# Editing a minibinder against the SON protein

The target was the SON protein, possibly a single domain of it: MYAKCREYLIDRLRASGIQMEPITSLKKLQLYRNSHVGAVLFDEETLERDGSRRVFKDTDGNPKTRTCLFKRNVVFDVVIGEFNAEKLDAIYQRFLEILGKGLYINGDFVYVEPSEAEWAEDEDSILAAKIAVKIRVTFSGGVYADTPRQSLKDKELDIDHGQK

The starting binder had 87 residues: SKKEKKIEKLKKELLKKLDKLVEKFKDKKLEKLVERFRKRPATAQMAFNIYWAAARAYREKGKTEEDKEMFKSAKKSISKLMKALNQ

Predicted complex (target, then binder):
């Protein structure tokens, strides 16, 4: 989940007009000396125990129970820097336009949500960039276990096959 | 260790400056981040996120030269702490 979500943001940054390989290390970002910059910085991951269950039939008609073991949230800080507000806003606007609603990871749809954006410019900036924006982006997914909803005999057969 | 003592000193100095910014600007996000920072071991990412919240608070509510100097003082302390944490 982490690696695919990071690549998702890197690809969107490059498609939005970032012309350098987006930085993924805060240490490297602090040393970067051009106003034109893109960065994708991991912030945190949270796991929320769930245990909610639903019953469904698979495409073959077999009844299944899906248990959500954990809700998994992965947070990144996306940084865009430029030489002036007009160039920054063009990249930032495009980034928001193409960010999308999420991505599929192993058949699970992982939702993407931007939440907060902060701006800094000139003498207020901690970066070399003349102007910059930081966007907090959360990816929300789940960790699931699917189990047969069968008689004891059918349950034993699934165990014998060691499918999990 | 010598590094850990330096980080703790820089954290304490930064917190004094951040408390002034929180009191002056009353920014809810900055306040939340400062309280989290107070209770946990310092990381460069926490200091980085505090910088952005402080910059926003100053941009929205800063009016005077005194406000500017308060923010710039906090920014310098943030940079020192981040540098120490990344060494």
């Amino acid at each position: 989940m982490y690696a695919k979500c990071r690549e998702y943001l890197i690809d969107r940054l490059r498609a939005s007009g970032i012309q350098m390989e987006p930085i993924t290390s805060l240490k490297k970002l602090q040393l970067y000396r051009n106003s034109h910059v893109g960065a994708v910085l991991f912030d945190e991951e949270t796991l929320e125990r769930d245990g909610s269950r639903r019953v469904f039939k698979d495409t073959d008609g077999n009844p299944k129970t899906r248990t959500c073991l954990f809700k998994r949230n992965v947070v990144f800080d996306v940084v865009i820097g430029e030489f002036n507000a007009e160039k920054l806003d063009a990249i930032y606007q495009r980034f928001l336009e193409i960010l999308g609603k999420g991505l599929y990871i192993n058949g699970d749809f992982v939702y993407v949500e931007p939440s907060e954006a902060e701006w800094a410019e000139d003498e207020d900036s901690i970066l070399a960039a003349k102007i910059a924006v930081k966007i907090r982006v959360t990816f929300s997914g789940g960790v699931y276990a699917d189990t047969p909803r069968q008689s004891l005999k059918d349950k034993e057969l699934d165990i014998d096959h060691g499918q999990k | 260790s010598k590094k850990e003592k330096k980080i703790e000193k820089l954290k304490k100095e930064l917190l004094k400056k951040l408390d002034k910014l929180v009191e002056k600007f009353k920014d809810k996000k900055l306040e939340k981040l400062v309280e989290r920072f107070r209770k946990r071991p310092a990381t460069a990412q926490m200091a980085f996120n505090i910088y952005w919240a402080a910059a926003r608070a100053y941009r929205e509510k800063g009016k005077t030269e005194e406000d500017k100097e308060m923010f710039k003082s906090a920014k310098k302390s943030i940079s020192k702490l981040m540098k120490a944490l990344n060494q």

The site combined a hydrophobic patch, including target L26, L41 and V79, with an acid-rich strand and loop running from target E116 to I126. Binder helix 3 laid F48, Y51 and W52 across this surface, while helix 4 reached the loop and the target helix bearing K27 and Q30.

Nothing was tested at the bench; all structures and effects on binding were computed. Each variant was made from the best design so far, called the parent sequence.

## 1. M82H+K83T

Carrying M82H+K83T, the binder was predicted to attach less firmly. In helix 4, M82 had rested against target L26 and Q30, while K83 only grazed Q30. The variant could not be placed reliably, so its contacts were unknown. Losing a flexible, greasy methionine may have hurt, but the edits were not separated. Neither was kept.

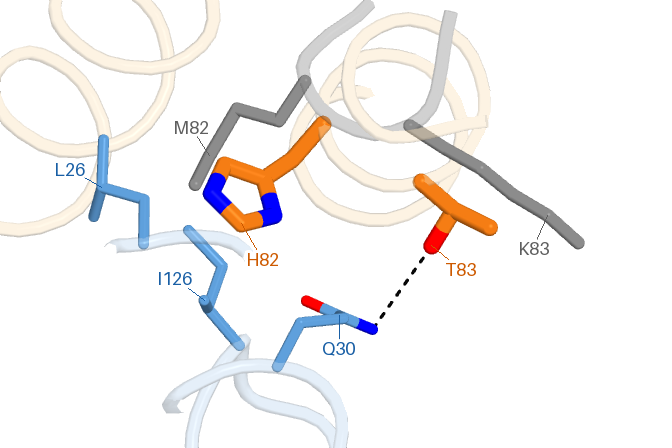
M82H+K83T, with old side chains in gray, new ones in orange, and target L26, Q30 and I126 in blue. Dashes in these pictures mark polar contacts in a single prediction; a bond that most other predictions lack is treated as absent in the text.

## 2. Y58F+N86H

In a word, the prediction for Y58F+N86H was neutral. Without its hydroxyl, binder residue 58 in helix 3 nearly lost touch with target D124. In helix 4, H86 preserved asparagine's hydrogen bond to target Q30, added a backbone hydrogen bond with K27 and reached L26. Gains and losses may have cancelled, and the parent sequence stayed.

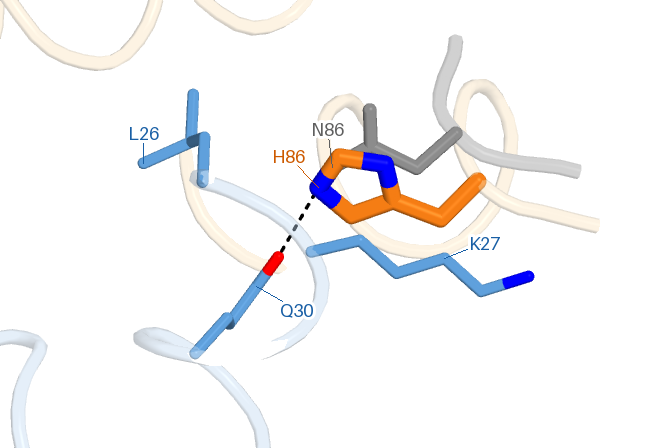
N86H beside target L26, K27 and Q30.

## 3. W52F+A53S

With the parent sequence as the baseline, W52F+A53S raised predicted affinity. In helix 3, the smaller F52 ring still covered target E118, A120 and A132 through K134, giving up W119. S53 hydrogen-bonded to target E118, where alanine had made no lasting contact. A better ring fit, the new hydroxyl or both could have helped. Both edits were carried forward.

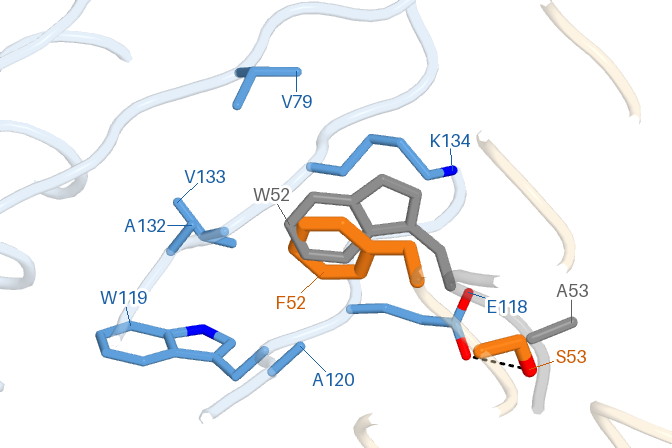
W52F+A53S among target residues including E118, W119, A120 and K134.

## 4. Y51H+R56W

Put simply, Y51H+R56W made the modelled binder stick less tightly. In helix 3, H51 held the backbone of target I126 but lost tyrosine's hydrogen bonds to D122 and S125. W56 lay against target E118 and W119, without arginine's salt bridge to E118. Either loss could have mattered on so acidic a surface, and the pair was dropped.

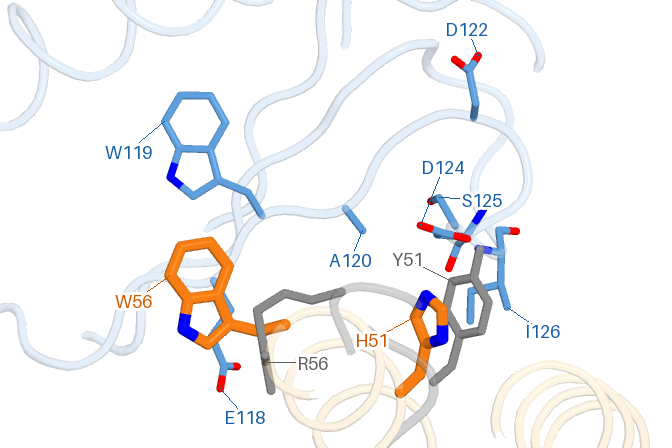
Y51H+R56W near target E118, W119, D122, S125 and I126.

## 5. K75V+N86L

With K75V+N86L, the binder was expected to attach more firmly. In helix 4, K75 had formed a salt bridge with target D122 and a hydrogen bond to the D124 backbone; valine merely brushed D124 and I126. L86 settled against target L26, whereas the parent's asparagine had only skimmed K27 and Q30. The hydrophobic contact may have outweighed the lost polar ones, which compete with water. Both edits entered the parent sequence.

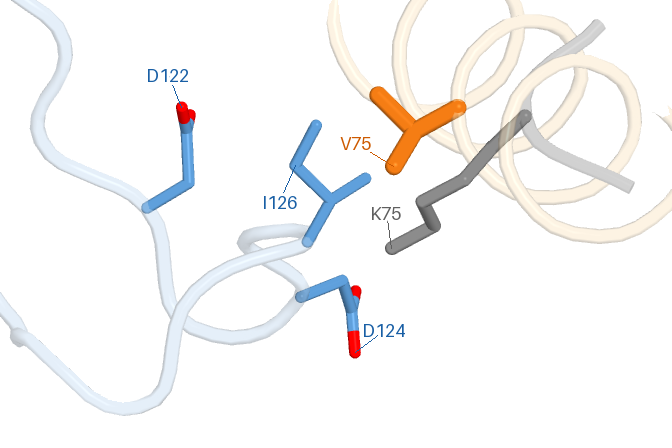
K75V beside target D122, D124 and I126.

## 6. A47L+A57V

The one-word forecast for A47L+A57V was worse. Neither helix 3 position held a stable target contact before or after, and binder K29 even gained salt bridges to target E116 and E118. The contacts did not explain the result. Both alanines stayed.

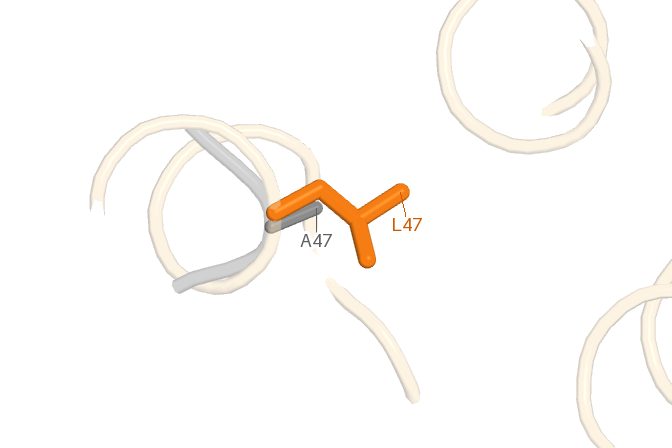
A47L, with no target residue near enough to draw.

## 7. F48D+F71K

Relative to the parent sequence, F48D+F71K lowered computed affinity sharply. F48 had nestled among target L26, L29, L41, V79, I126 and K134. Aspartate retained only the packing against L26 and formed a salt bridge with K134. In helix 4, K71 kept phenylalanine's contact with target D122 and added salt bridges to D122 and D124. These charge pairs probably could not repay the cost of swapping a ring for a charge in a hydrophobic patch. The variant was discarded.

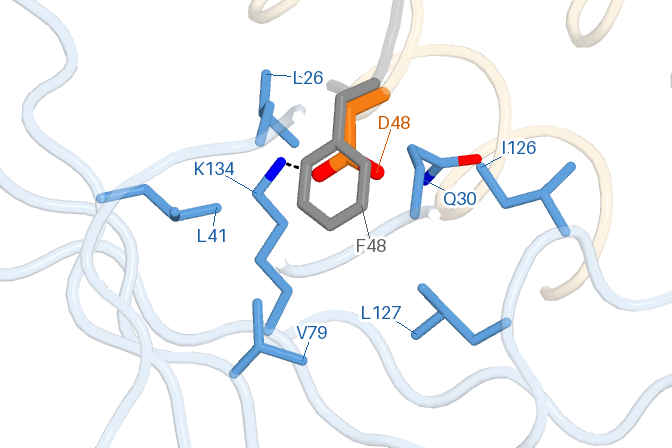
F48D among target residues including L26, L41, V79 and K134.

## 8. Y51H+K83Q

In plain terms, Y51H+K83Q loosened the binder's predicted hold. H51 still touched target I126 but lost tyrosine's packing against A120 and S125 and its hydrogen bonds to D122 and S125. Binder residue 83 grazed target Q30 either way, so histidine's shorter reach seemed the likelier cause. Neither edit was retained.

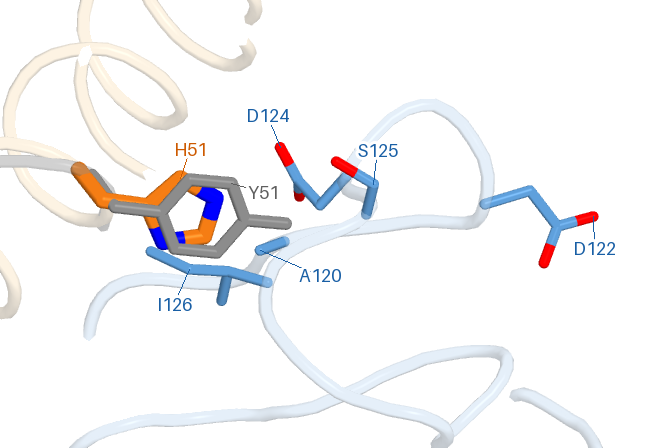
Y51H beside target A120, D122, S125 and I126.

## 9. F48L+F71Y

Carrying F48L+F71Y, the binder attached less firmly in the model. Of the target patch that F48 had covered, leucine reached only L26. Y71 stayed against target D122 and added a hydrogen bond to it. This suggested that hydrophobicity at binder position 48 was insufficient without a broad ring. The parent sequence was unchanged.

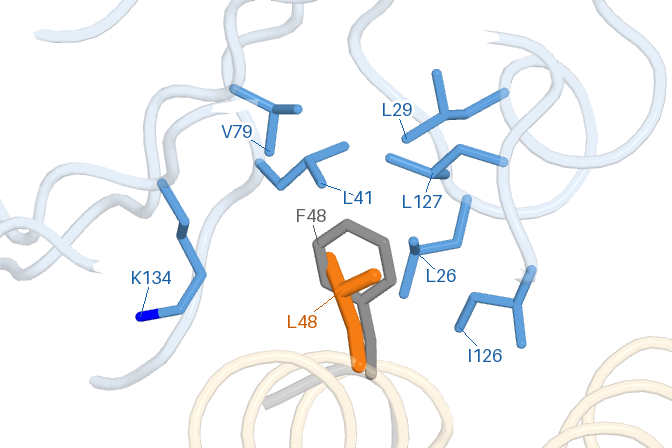
F48L among target residues including L26, L29, L41 and V79.

## 10. K6E+F37L

Summed up in a word, the computed effect of K6E+F37L was neutral. These positions, in binder helices 1 and 2, had no persistent target contact in either form. Binder K29 gained contacts with target E116 and E118, without evident benefit. The edits were left behind.

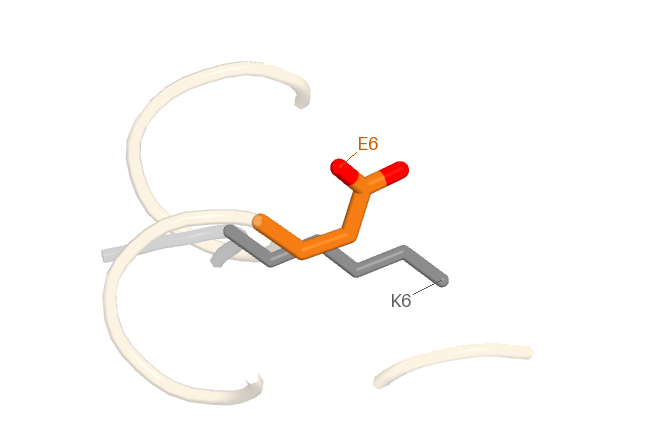
K6E, with no target residue within drawing distance.

## 11. A44T+Y51F

Against the parent sequence, A44T+Y51F lowered predicted affinity. Binder residue 44 only brushed target L26, before and after. F51 preserved the packing against target A120, S125 and I126 but could not hydrogen-bond to D122 or S125. That pointed to the tyrosine hydroxyl, although A44T could have contributed. The pair was not kept.

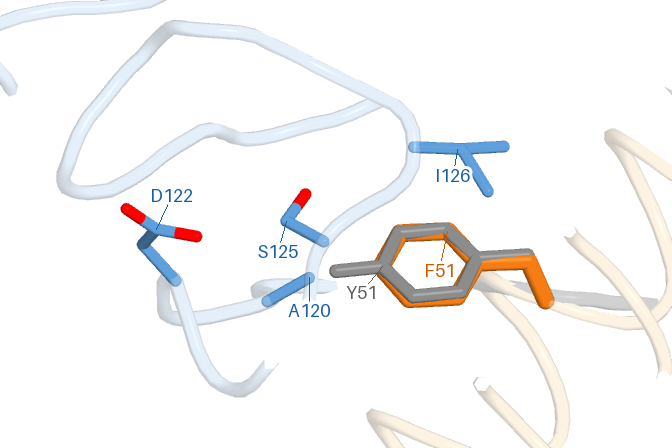
Y51F beside target A120, D122, S125 and I126.

## 12. F48I+Y51V

Put simply, F48I+Y51V was predicted to make the binder stick far less tightly. The two rings had spanned the target's hydrophobic patch and acidic loop, and no dependable binding arrangement emerged for their replacements. Smaller, β-branched side chains may have filled the site poorly and also weakened helix 3. Both edits were dropped.

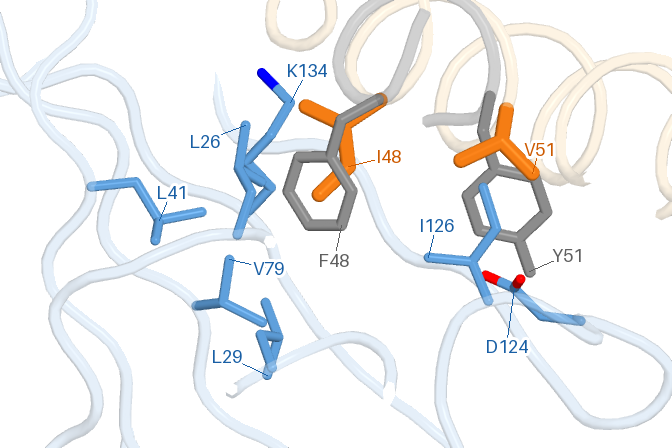
F48I+Y51V near target L26, L41, V79, D124 and I126.

## 13. Y51L+K72R

With Y51L+K72R, the binder was expected to attach less firmly. L51 touched target S125 and I126 but lost A120 and tyrosine's hydrogen bonds. In helix 4, R72 paired with target E123, where lysine had paired with D124. Since that salt bridge merely moved, the missing tyrosine was the more plausible cause. The parent sequence stood.

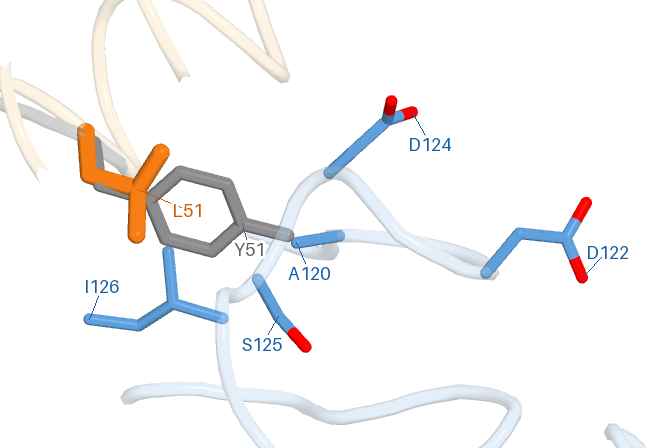
Y51L beside target A120, D122, S125 and I126.

## 14. Y51T+F52W

In a word, Y51T+F52W was modelled as worse. T51 scarcely reached target D124 and I126, giving up tyrosine's packing and hydrogen bonds. W52 kept phenylalanine's partners and added target V79 and W119. The larger ring apparently could not make up for the lost grip on the loop, and neither edit was adopted.

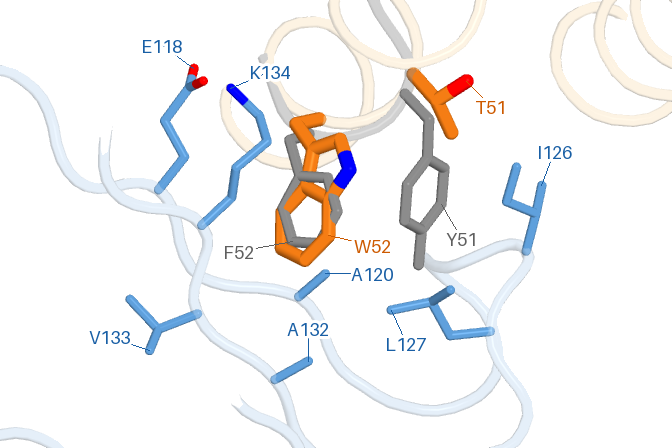
Y51T+F52W near target E118, A120, I126 and K134.

## 15. F71Y+S79G

With the parent sequence as the baseline, F71Y+S79G raised predicted affinity. In helix 4, F71 had leaned on target D122, whereas Y71 found no lasting partner. S79 had grazed target Q30, and G79 also skimmed S125 and I126. Meanwhile, binder Y51 shifted from target S125 to D124 and L127. Removing the serine side chain may have let the loop settle differently, but the direct contacts explained little. Both edits were kept.

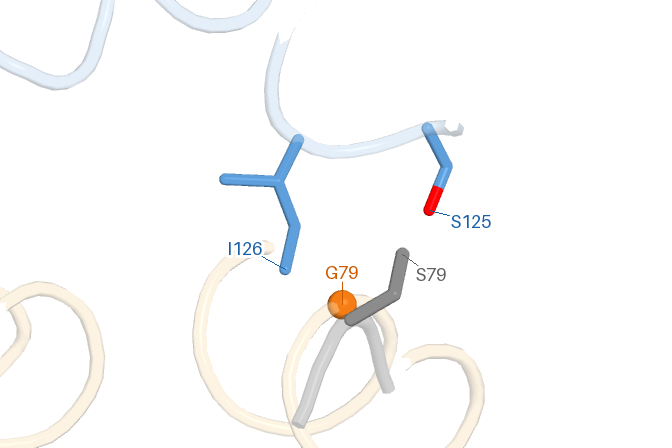
S79G beside target S125 and I126.

## The final design and what the target wants

Variant 15 was the best overall, carrying W52F+A53S+F71Y+K75V+S79G+N86L: SKKEKKIEKLKKELLKKLDKLVEKFKDKKLEKLVERFRKRPATAQMAFNIYFSAARAYREKGKTEEDKEMYKSAVKSIGKLMKALLQ

It was predicted to bind far better than the starting design, with a confidently modelled interface.

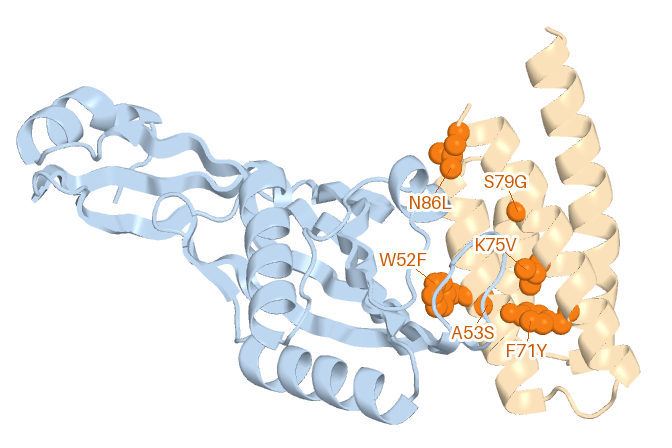
The final complex, with the target in pale blue, the binder in pale orange and side chains changed from the start as orange spheres.

The predictions favored an aromatic core on binder helix 3: phenylalanine at 48 for the target patch around L26, L41 and V79, tyrosine at 51 to pack against and hydrogen-bond with the acidic loop, and phenylalanine at 52, introduced with S53, over the target strands. Around this core, binder R36, R56 and R59 paired with target E44, E118 and E121, while binder Q45 and N49 hydrogen-bonded to target D77 and D43.

On helix 4, they favored a largely nonpolar face, with V75 against target D124, I78 and M82 against target I126, and L86 against target L26 and K27, accompanied by Y71 and G79.

They argued against smaller or charged residues at binder position 48, every replacement tried for Y51, and the pairs A47L+A57V and M82H+K83T. Because edits always came in pairs, each single-position preference remained an inference, best supported for F48 and Y51.